Mutating a nanobody against an L7Ae family protein

The target is a ribosomal protein L7Ae family protein from Candidatus Cloacimonadota: MNPKILTLMQFARKAGKLVSGFNACERAIDKKDIFLLILALDSSERTREKMKKMAANSGISTSVIETGSQAEISSALGLPLTGVFGIKDKNFAGKIMEYWLSDTERRRH

The starting nanobody, numbered sequentially along its chain, is the first working design: EVQLVESGGGLVQTGDSLRLSCAASGSAFRNWALAWFRQAPGKQRELVARVIVADMTQYADFAKVRFTISRDTAKQTVYLQMSSLRPEDTAVYYCAVYYGSSTYWGQGTQVTVSS

Co-folded model of the target and the binder:
């Protein structure tokens, strides 16, 4: 996982702009508060597909990326183990997306 | 599951304007990150512009002044408006979309700028 993404998630948490866990992210999507969902790659396929479906049905432009592991992200944030995170601020979300897209475009193999 | 079709390319003269379109099929278009890339003969494919979360845009340095990326969610289409075209802009232009862990590419549309 890109350490710059992880650092931005830590900053978002300190700013009160990160939600974690399936139920909290579900509630934040319902309130139209989420700009970016971050799903750990080792989350179950069912969990990832359900979150994508909820984002698609939200009526707002919530982006979704799949990166990192549950342990890696949860430990860095000082949170209980979870694979589902939401970013509530467009600027944090935009910066995370920039790093993720740049990495994705460089990783061709 | 996702299909992308670029259009709007062609042969134009230096100084002309051209609008490229990329029509997308699939659910969740509102949630996609969208991009235009280009590849000139003998060169590596390079980013032109992106539209990401909340319609935030990013541009390559060469594109910042002369090109505008936009999207129409109702038509599921992303656009690249190009102005003040130069022979150096001659390339195949590709649209790309990103969702989850997946990237999808179109077939490309040729833009040729003559002097």
């Amino acid at each position: 996982m890109n350490p710059k993404i992880l650092t931005l998630m830590q900053f978002a948490r300190k700013a009160g702009k990160l939600v974690s866990g399936f139920n909290a992210c579900e509630r934040a999507i319902d309130k139209k508060d989420i700009f970016l969902l971050i799903l750990a790659l080792d989350s179950s396929e069912r969990t990832r597909e359900k979150m994508k479906k909820m984002a698609a049905n939200s009526g707002i432009s919530t982006s979704v990326i799949e990166t990192g592991s549950q342990a890696e992200i949860s430990s860095a944030l000082g949170l209980p183990l979870t694979g589902v995170f939401g970013i509530k601020d467009k600027n944090f979300a935009g910066k995370i997306m920039e790093y993720w897209l740049s990495d994705t475009e460089r990783r061709r193999h | 599951e996702v299909q992308l079709v670029e259009s709007g390319g062609g042969l134009v003269q230096t100084g002309d304007s051209l609008r490229l379109s990329c029509a997308a099929s699939g659910s969740a278009f509102r949630n996609w990150a969208l991009a235009w890339f280009r590849q000139a003969p003998g060169k590596q494919r390079e980013l032109v512009a992106r539209v990401i979360v909340a319609d935030m845009t990013q541009y390559a340095d060469f594109a910042k002044v002369r090109f505008t990326i936009s999207r129409d969610t109702a038509k599921q289409t992303v656009y690249l408006q190009m102005s003040s075209l130069r022979p150096e802009d001659t390339a195949v232009y590709y649209c790309a979309v990103y969702y989850g862990s997946s990237t999808y590419w179109g077939q490309g549309t040729q833009v040729t700028v003559s002097s």

None of these binders has been made or tested, and all structures and binding effects are computed predictions.

1. The binder's N31, in CDR1, hydrogen-bonds to the backbone of target T62. Its R50 (CDR2) and Y98 (CDR3) both lie against target L101 and engage target E105, by a salt bridge and a hydrogen bond respectively. Does a variant with N31K, R50M and Y98F gain or lose affinity? Prediction: It loses a great deal, and no reliable binding arrangement emerges. Neither methionine nor phenylalanine can replace those polar links to E105, though the blame cannot be divided among the mutations.

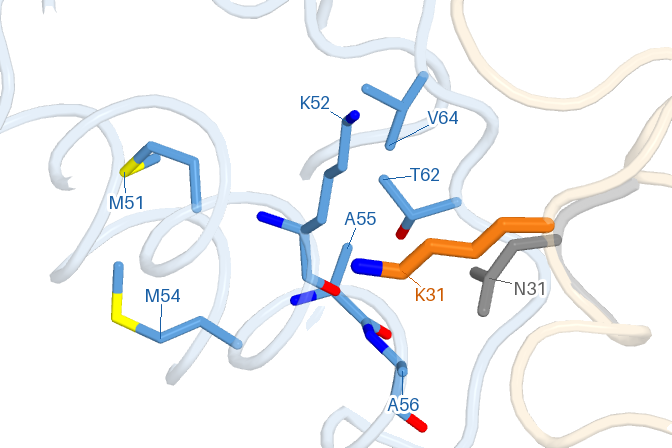
N31K overlaid on the earlier pose near target A55, A56 and T62, with the old side chain gray, the new one orange and target residues blue. The close-ups each come from a single predicted structure, whose polar contacts are dashed; the discussion ignores those that don't recur across predictions.

2. The binder's S101, in CDR3, hydrogen-bonds to target E66. Does S101K, combined with N31Y and R50M at the contacts to target T62 and E105, undermine the working design? Prediction: Yes, severely, and the model cannot place the binder with confidence. The loss of R50's positive charge, shared with the previous variant, is one plausible cause; bulk at binder position 31 is another.

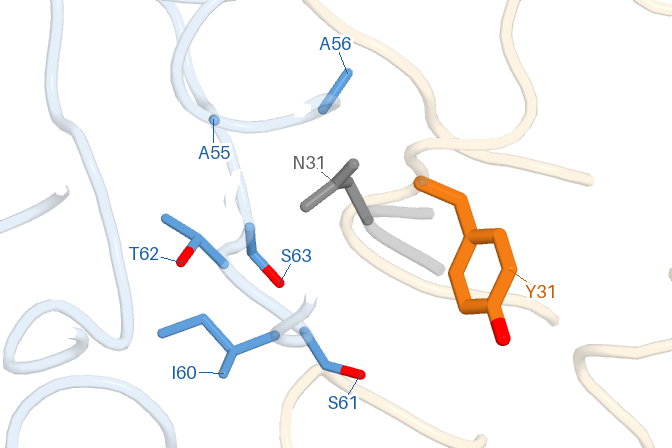
N31Y overlaid on the earlier pose near target A56, S61 and T62.

3. In CDR3, G100 forms backbone hydrogen bonds with V64 and E66 on a target strand, S101 contacts that same E66, and S102 has no steady partner. Which way does affinity move with G100A, S101K and S102D? Prediction: Upward, and this variant becomes the working design. A100 keeps the backbone pairing and adds side-chain contact with target E66. K101 forms a salt bridge with E66, despite sitting near the target's positive R48, while D102 stays free. A snugger, charge-matched fit along the strand may explain the gain, but no mutation is tested alone.

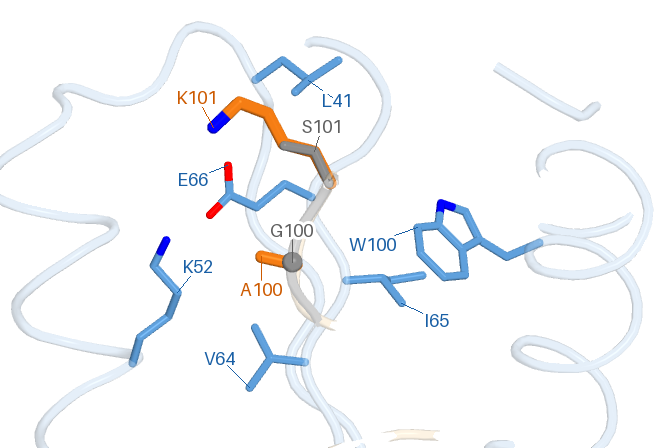
G100A and S101K near target L41, V64, I65 and E66.

4. The binder's N31 rests against T62, in a target loop, and bonds to its backbone. Does N31H gain or lose affinity? Prediction: It loses affinity. Histidine keeps that bond, adds one to the backbone of target A56, and touches A56 and S61. However, binder R30 loses its packing against target I60 and S61, and framework R71 loses its bond to S61. The larger ring probably makes its contacts at its neighbors' expense.

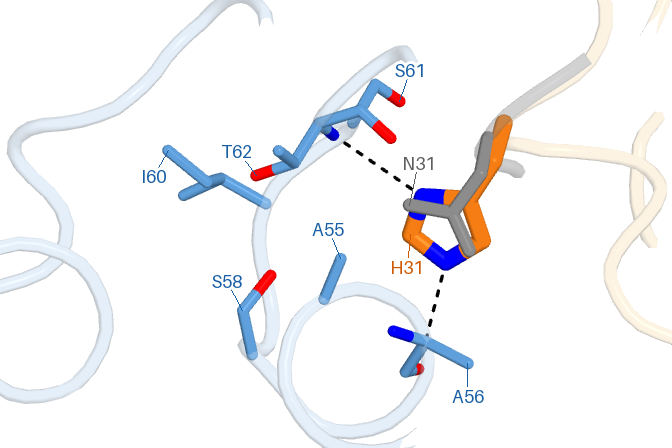
N31H near target A56, S61 and T62.

5. The binder's R30 lies along target G59, I60 and S61, with a backbone bond to S61, while its Y99 rests on target K52 and V64. Do R30K and Y99V undermine the working design? Prediction: Yes, they weaken binding. K30 keeps the S61 bond and reaches the backbone of target A56 and S58, but gives up the loop packing. V99 has no steady contact, and binder R71 again lets go of S61. Valine may be too short to cover the tyrosine's patch, though either mutation could be responsible.

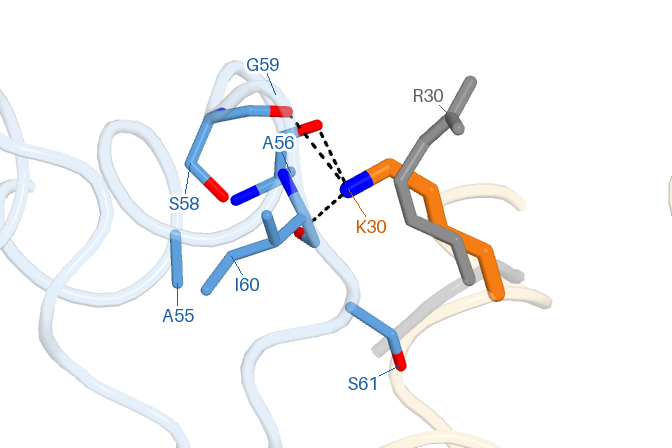
R30K near target A56, S58, G59 and S61.

6. In CDR2, R50 touches target L101 and pairs with target E105, V53 meets target A93, and A54 meets target F35 and K90. Where do R50K, V53Y and A54Y take affinity? Prediction: Downward. K50 keeps the salt bridge but leaves L101. Y53 bonds to the backbone of F35 and spreads over target S63, A93, G94 and M97, while Y54 touches only K90. Binder R30 and R71 lose contacts with the target loop, so the bulky rings may shift the binder, and lysine may be an incomplete substitute for arginine.

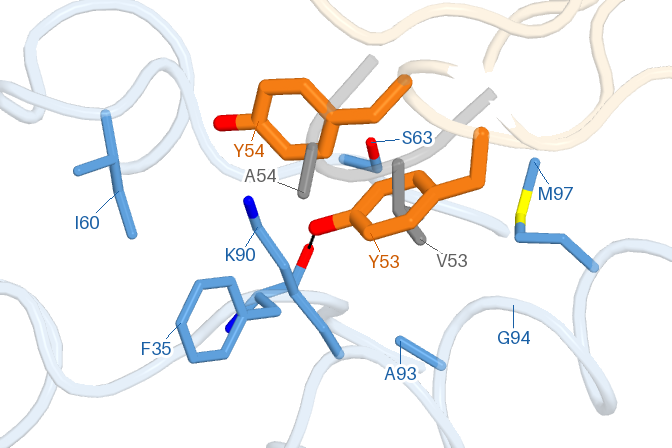
V53Y and A54Y near target F35, K90, A93 and M97.

7. The binder's R50 spans L101 and E105 on a target helix. Does R50T alone gain or lose affinity? Prediction: It loses heavily. Threonine only grazes L101, and the salt bridge disappears. This isolates the position and suggests that it needs both length, to lie against the leucine, and positive charge, to pair with the glutamate.

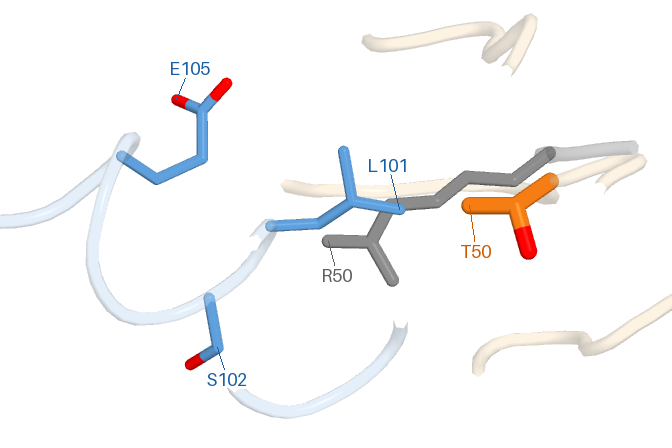
R50T near target L101, S102 and E105.

8. The binder's A28 has no steady contact, its N31 bonds to target T62, and its M56 rests on target K90 and G94. Do A28Y, N31R and M56Q undermine the working design? Prediction: Yes, binding is weaker. Y28 touches target A56, R31 trades T62 for backbone bonds to target A55, A56 and I60, and Q56 bonds to the backbone of K90. Binder R30 and R71 lose the same contacts as with N31H, which again hints that a large residue at 31 unsettles the loop, though it is not isolated here.

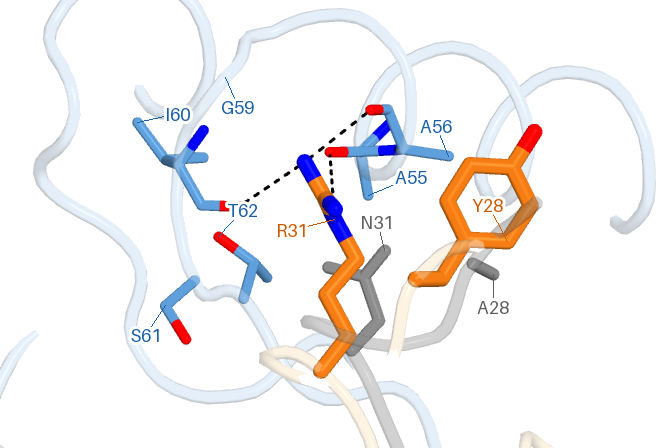
N31R and A28Y near target A55, A56, I60 and T62.

9. The binder's R30 and N31 together cover the target loop from G59 to T62. In which direction does affinity go with R30N and N31S? Prediction: It rises, and the working design takes both mutations. N30 keeps the backbone bond to target S61 and adds a backbone-to-backbone bond with target T62, while S31 preserves the hydrogen bond to T62. Side-chain packing is given up, so the smaller pair probably helps by letting the two backbones meet.

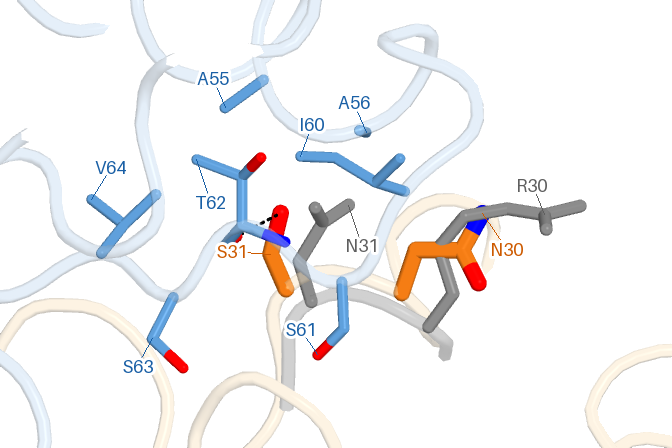
N31S and R30N near target I60, S61, T62 and S63.

10. The binder's M56, in CDR2, lies against K90 and G94 on a target helix. Does M56L gain or lose affinity? Prediction: Neither; affinity is about the same, and M56 stays. Leucine keeps only K90, while binder I52 picks up target E98 and L101. The exchange of one nonpolar side chain for another seems to redistribute packing without improving it.

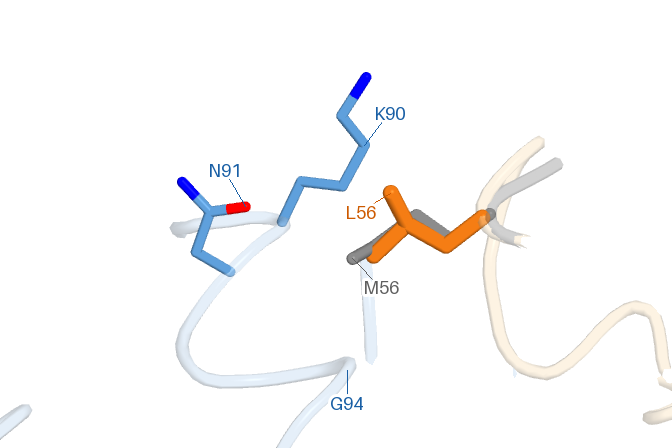
M56L near target K90, N91 and G94.

11. The binder's R50 still contacts target L101 and E105. Does R50F undermine that arrangement? Prediction: Yes, drastically, leaving no dependable model of the complex. Phenylalanine could in principle suit a leucine, but it offers nothing to a glutamate. Nonpolar bulk apparently cannot stand in for the salt bridge.

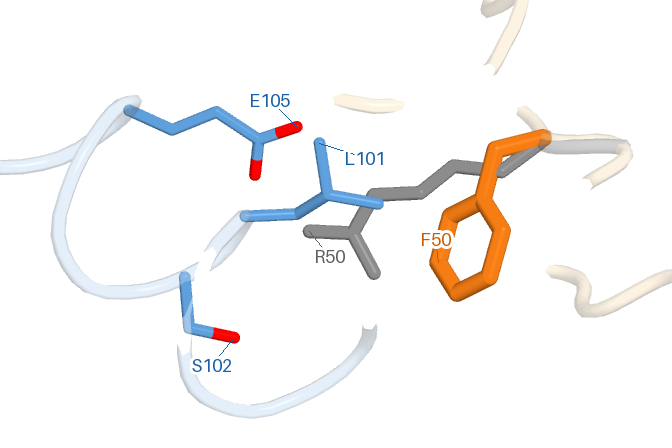
R50F overlaid on the earlier pose near target L101 and E105.

12. The binder's N30 makes backbone bonds to target S61 and T62, its M56 touches target K90 and G94, and its K101 pairs with target E66. Which way do N30L, M56D and K101E move affinity? Prediction: Far downward, with the binder's placement left uncertain. A glutamate facing E66 would turn attraction into repulsion, and aspartate gives up methionine's nonpolar surface. Both are plausible costs, but their shares, and that of N30L, are unknown.

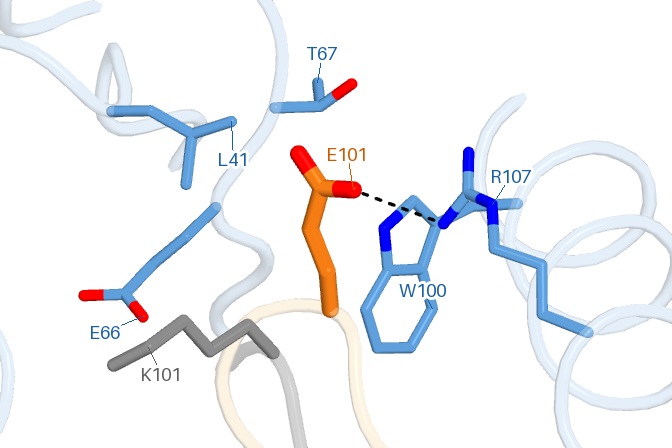
K101E near target L41, E66 and R107.

13. The binder's S31 bonds to target T62, its R50 pairs with target E105, and its I52 touches target G94. Does a variant with S31Y, R50Q and I52G gain or lose affinity? Prediction: It loses a great deal, and no convincing pose is found. Glutamine is polar but neutral, so it cannot form the salt bridge. Crowding by tyrosine and a gap left by glycine may add to the damage.

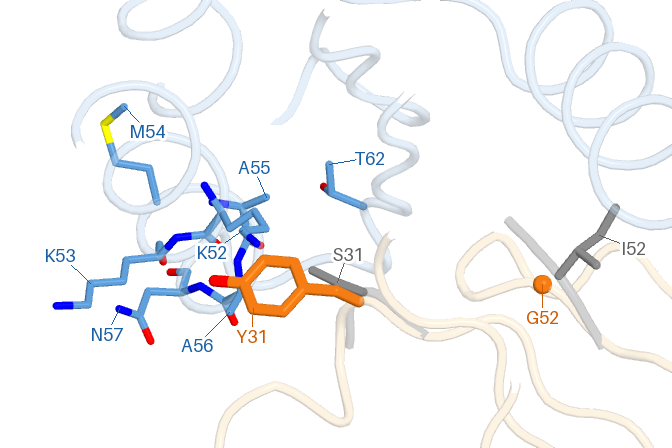
S31Y and I52G overlaid on the earlier pose, with target K52, A55, A56 and T62 drawn.

14. The binder's A100 fits against target E66 and pairs with the backbone of V64 and E66. Does A100R, together with S31D and R50Q at the contacts to target T62 and E105, undermine the working design? Prediction: Yes, severely, and the binding geometry is unresolved. Losing the charge at binder position 50 may be enough to account for this, so little can be concluded about the other mutations.

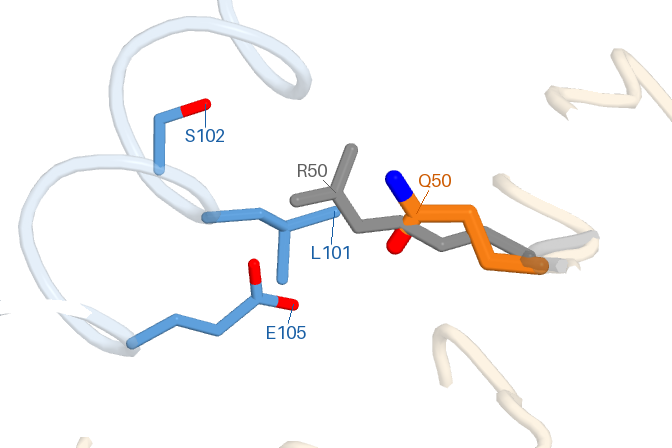
R50Q overlaid on the earlier pose near target L101 and E105.

15. The binder's A54 touches target F35 and K90. Where does A54G take affinity? Prediction: Essentially nowhere, and A54 is retained. Glycine gives up that packing but makes a backbone bond to target S61, and binder V53 gains contact with target M97. These changes appear to offset each other.

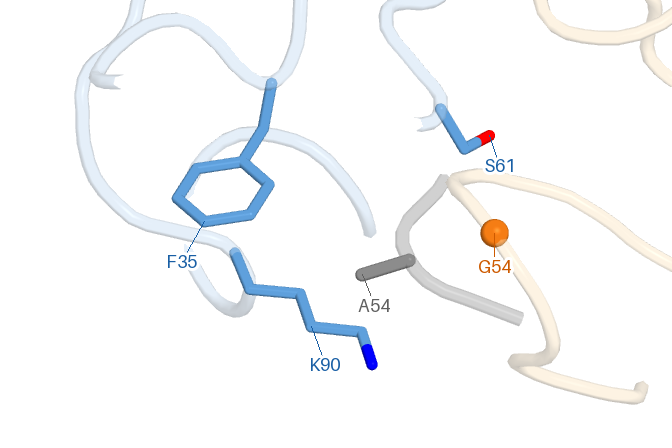
A54G near target F35, S61 and K90.

16. The binder's S31 hydrogen-bonds to the backbone of target T62. Does S31G gain or lose affinity? Prediction: It loses affinity. Glycine makes a backbone bond to target S63 instead, and binder N30 loses its bonds to target S61 and T62. Smallness alone seems insufficient: serine's hydroxyl and its less flexible backbone may hold CDR1 in register.

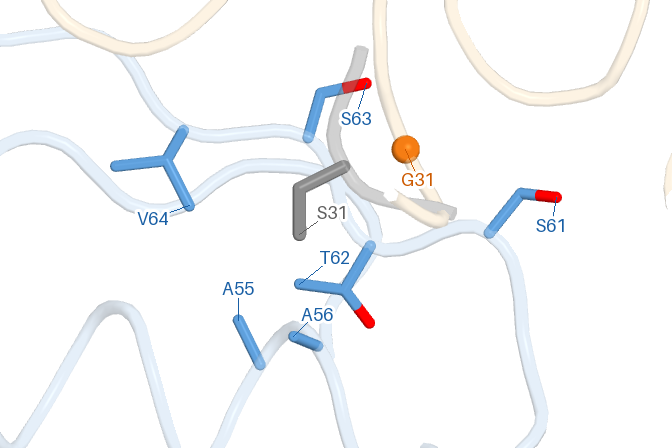
S31G near target S61, T62 and S63.

17. The binder's A33 and R50 both touch target L101, R50 also pairs with target E105, and binder I52 meets target G94. Do A33R, R50K and I52A undermine the working design? Prediction: Yes, greatly, and no trustworthy pose remains. Lysine keeps the salt bridge in variant 6, so charge is unlikely to be the whole story. Arginine may be too large and polar for the space beside L101, while alanine removes packing surface.

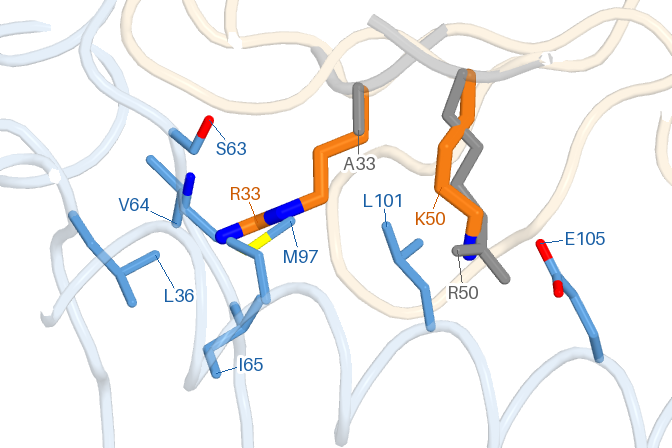
R50K and A33R overlaid on the earlier pose near target M97, L101 and E105.

18. The binder's Y98 lies against target W100, L101, T104 and E105 and hydrogen-bonds to E105. Which way does affinity move with Y98L? Prediction: Downward. Leucine keeps only the contact with L101. It may still take up room against this helix without supplying the tyrosine's broad fit or its polar tip.

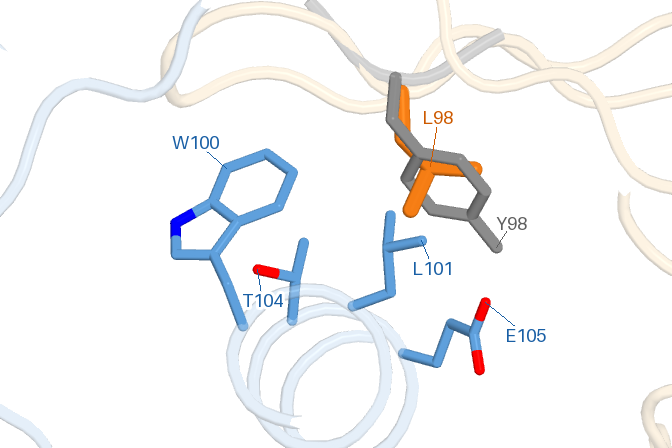
Y98L near target W100, L101, T104 and E105.

19. The binder's Y98 therefore remains against the target helix, from W100 to E105. Does Y98G gain or lose affinity? Prediction: It gains affinity and becomes the working design. Glycine hardly meets target W100 and L101, so its own contacts do not explain the result. Binder K101 gives up its salt bridge with target E66, instead resting against L41 and E66 and making a backbone bond to target R107. Removing the side chain entirely may let CDR3 settle in a way that leucine does not allow.

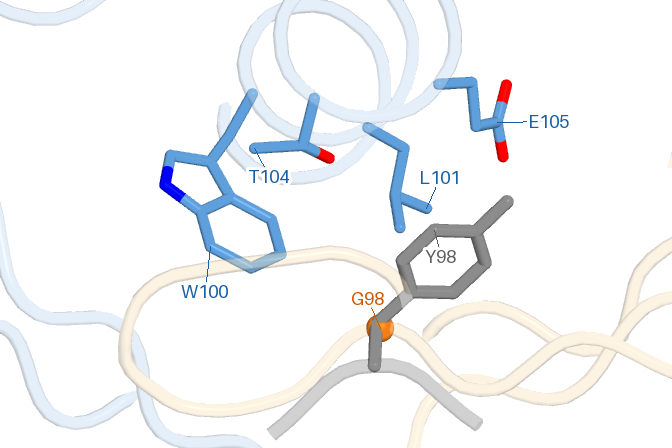
Y98G near target W100, L101, T104 and E105.

The best design overall carries R30N, N31S, Y98G, G100A, S101K and S102D. It has a confidently modelled interface and is predicted to bind far better than the start: EVQLVESGGGLVQTGDSLRLSCAASGSAFNSWALAWFRQAPGKQRELVARVIVADMTQYADFAKVRFTISRDTAKQTVYLQMSSLRPEDTAVYYCAVGYAKDTYWGQGTQVTVSS

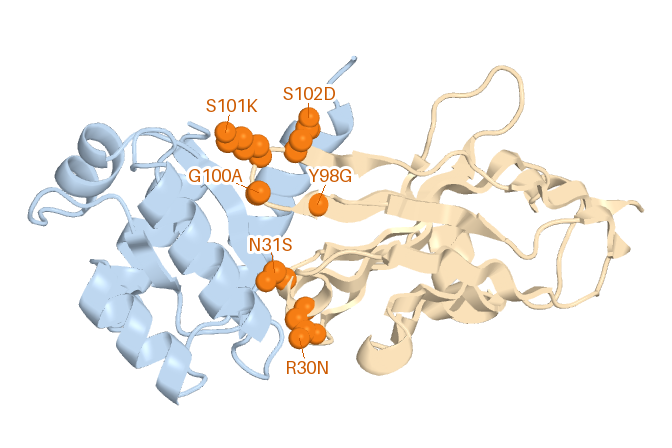
The whole final complex, with the target pale blue, the binder pale orange and the side chains that differ from the start as orange spheres.

What does this target want from a binder? Above all, the predictions favor arginine at binder position 50, lying against target L101 and paired with target E105. Every variant that replaces it fares worse, and the loss is large whenever the charge goes. Around it, binder A33 touches L101, and framework F37 and W105 cover E105. The modest nonpolar side chains of binder V53, A54 and M56 meet target K90, A93 and G94, with glycine tolerated at 54 and leucine at 56.

At the target's S61–T62 loop, the predictions favor small polar residues that allow backbone bonding, namely binder N30 and S31. Along the target strand, they favor binder Y99 against V64, A100 paired with the backbone of V64 and E66, and K101 resting on L41 and E66. Glycine is preferred at binder position 98, and in the final model binder D102 forms a salt bridge with target R107 and a hydrogen bond with target H109.

The predictions argue against a neutral residue at binder position 50, bulk or glycine at 31, leucine at 98 and, less certainly, an acid at 101 or large rings at 53 and 54. Extra contacts from a bigger side chain are no guarantee of a predicted gain, since here they often come with losses among its neighbors.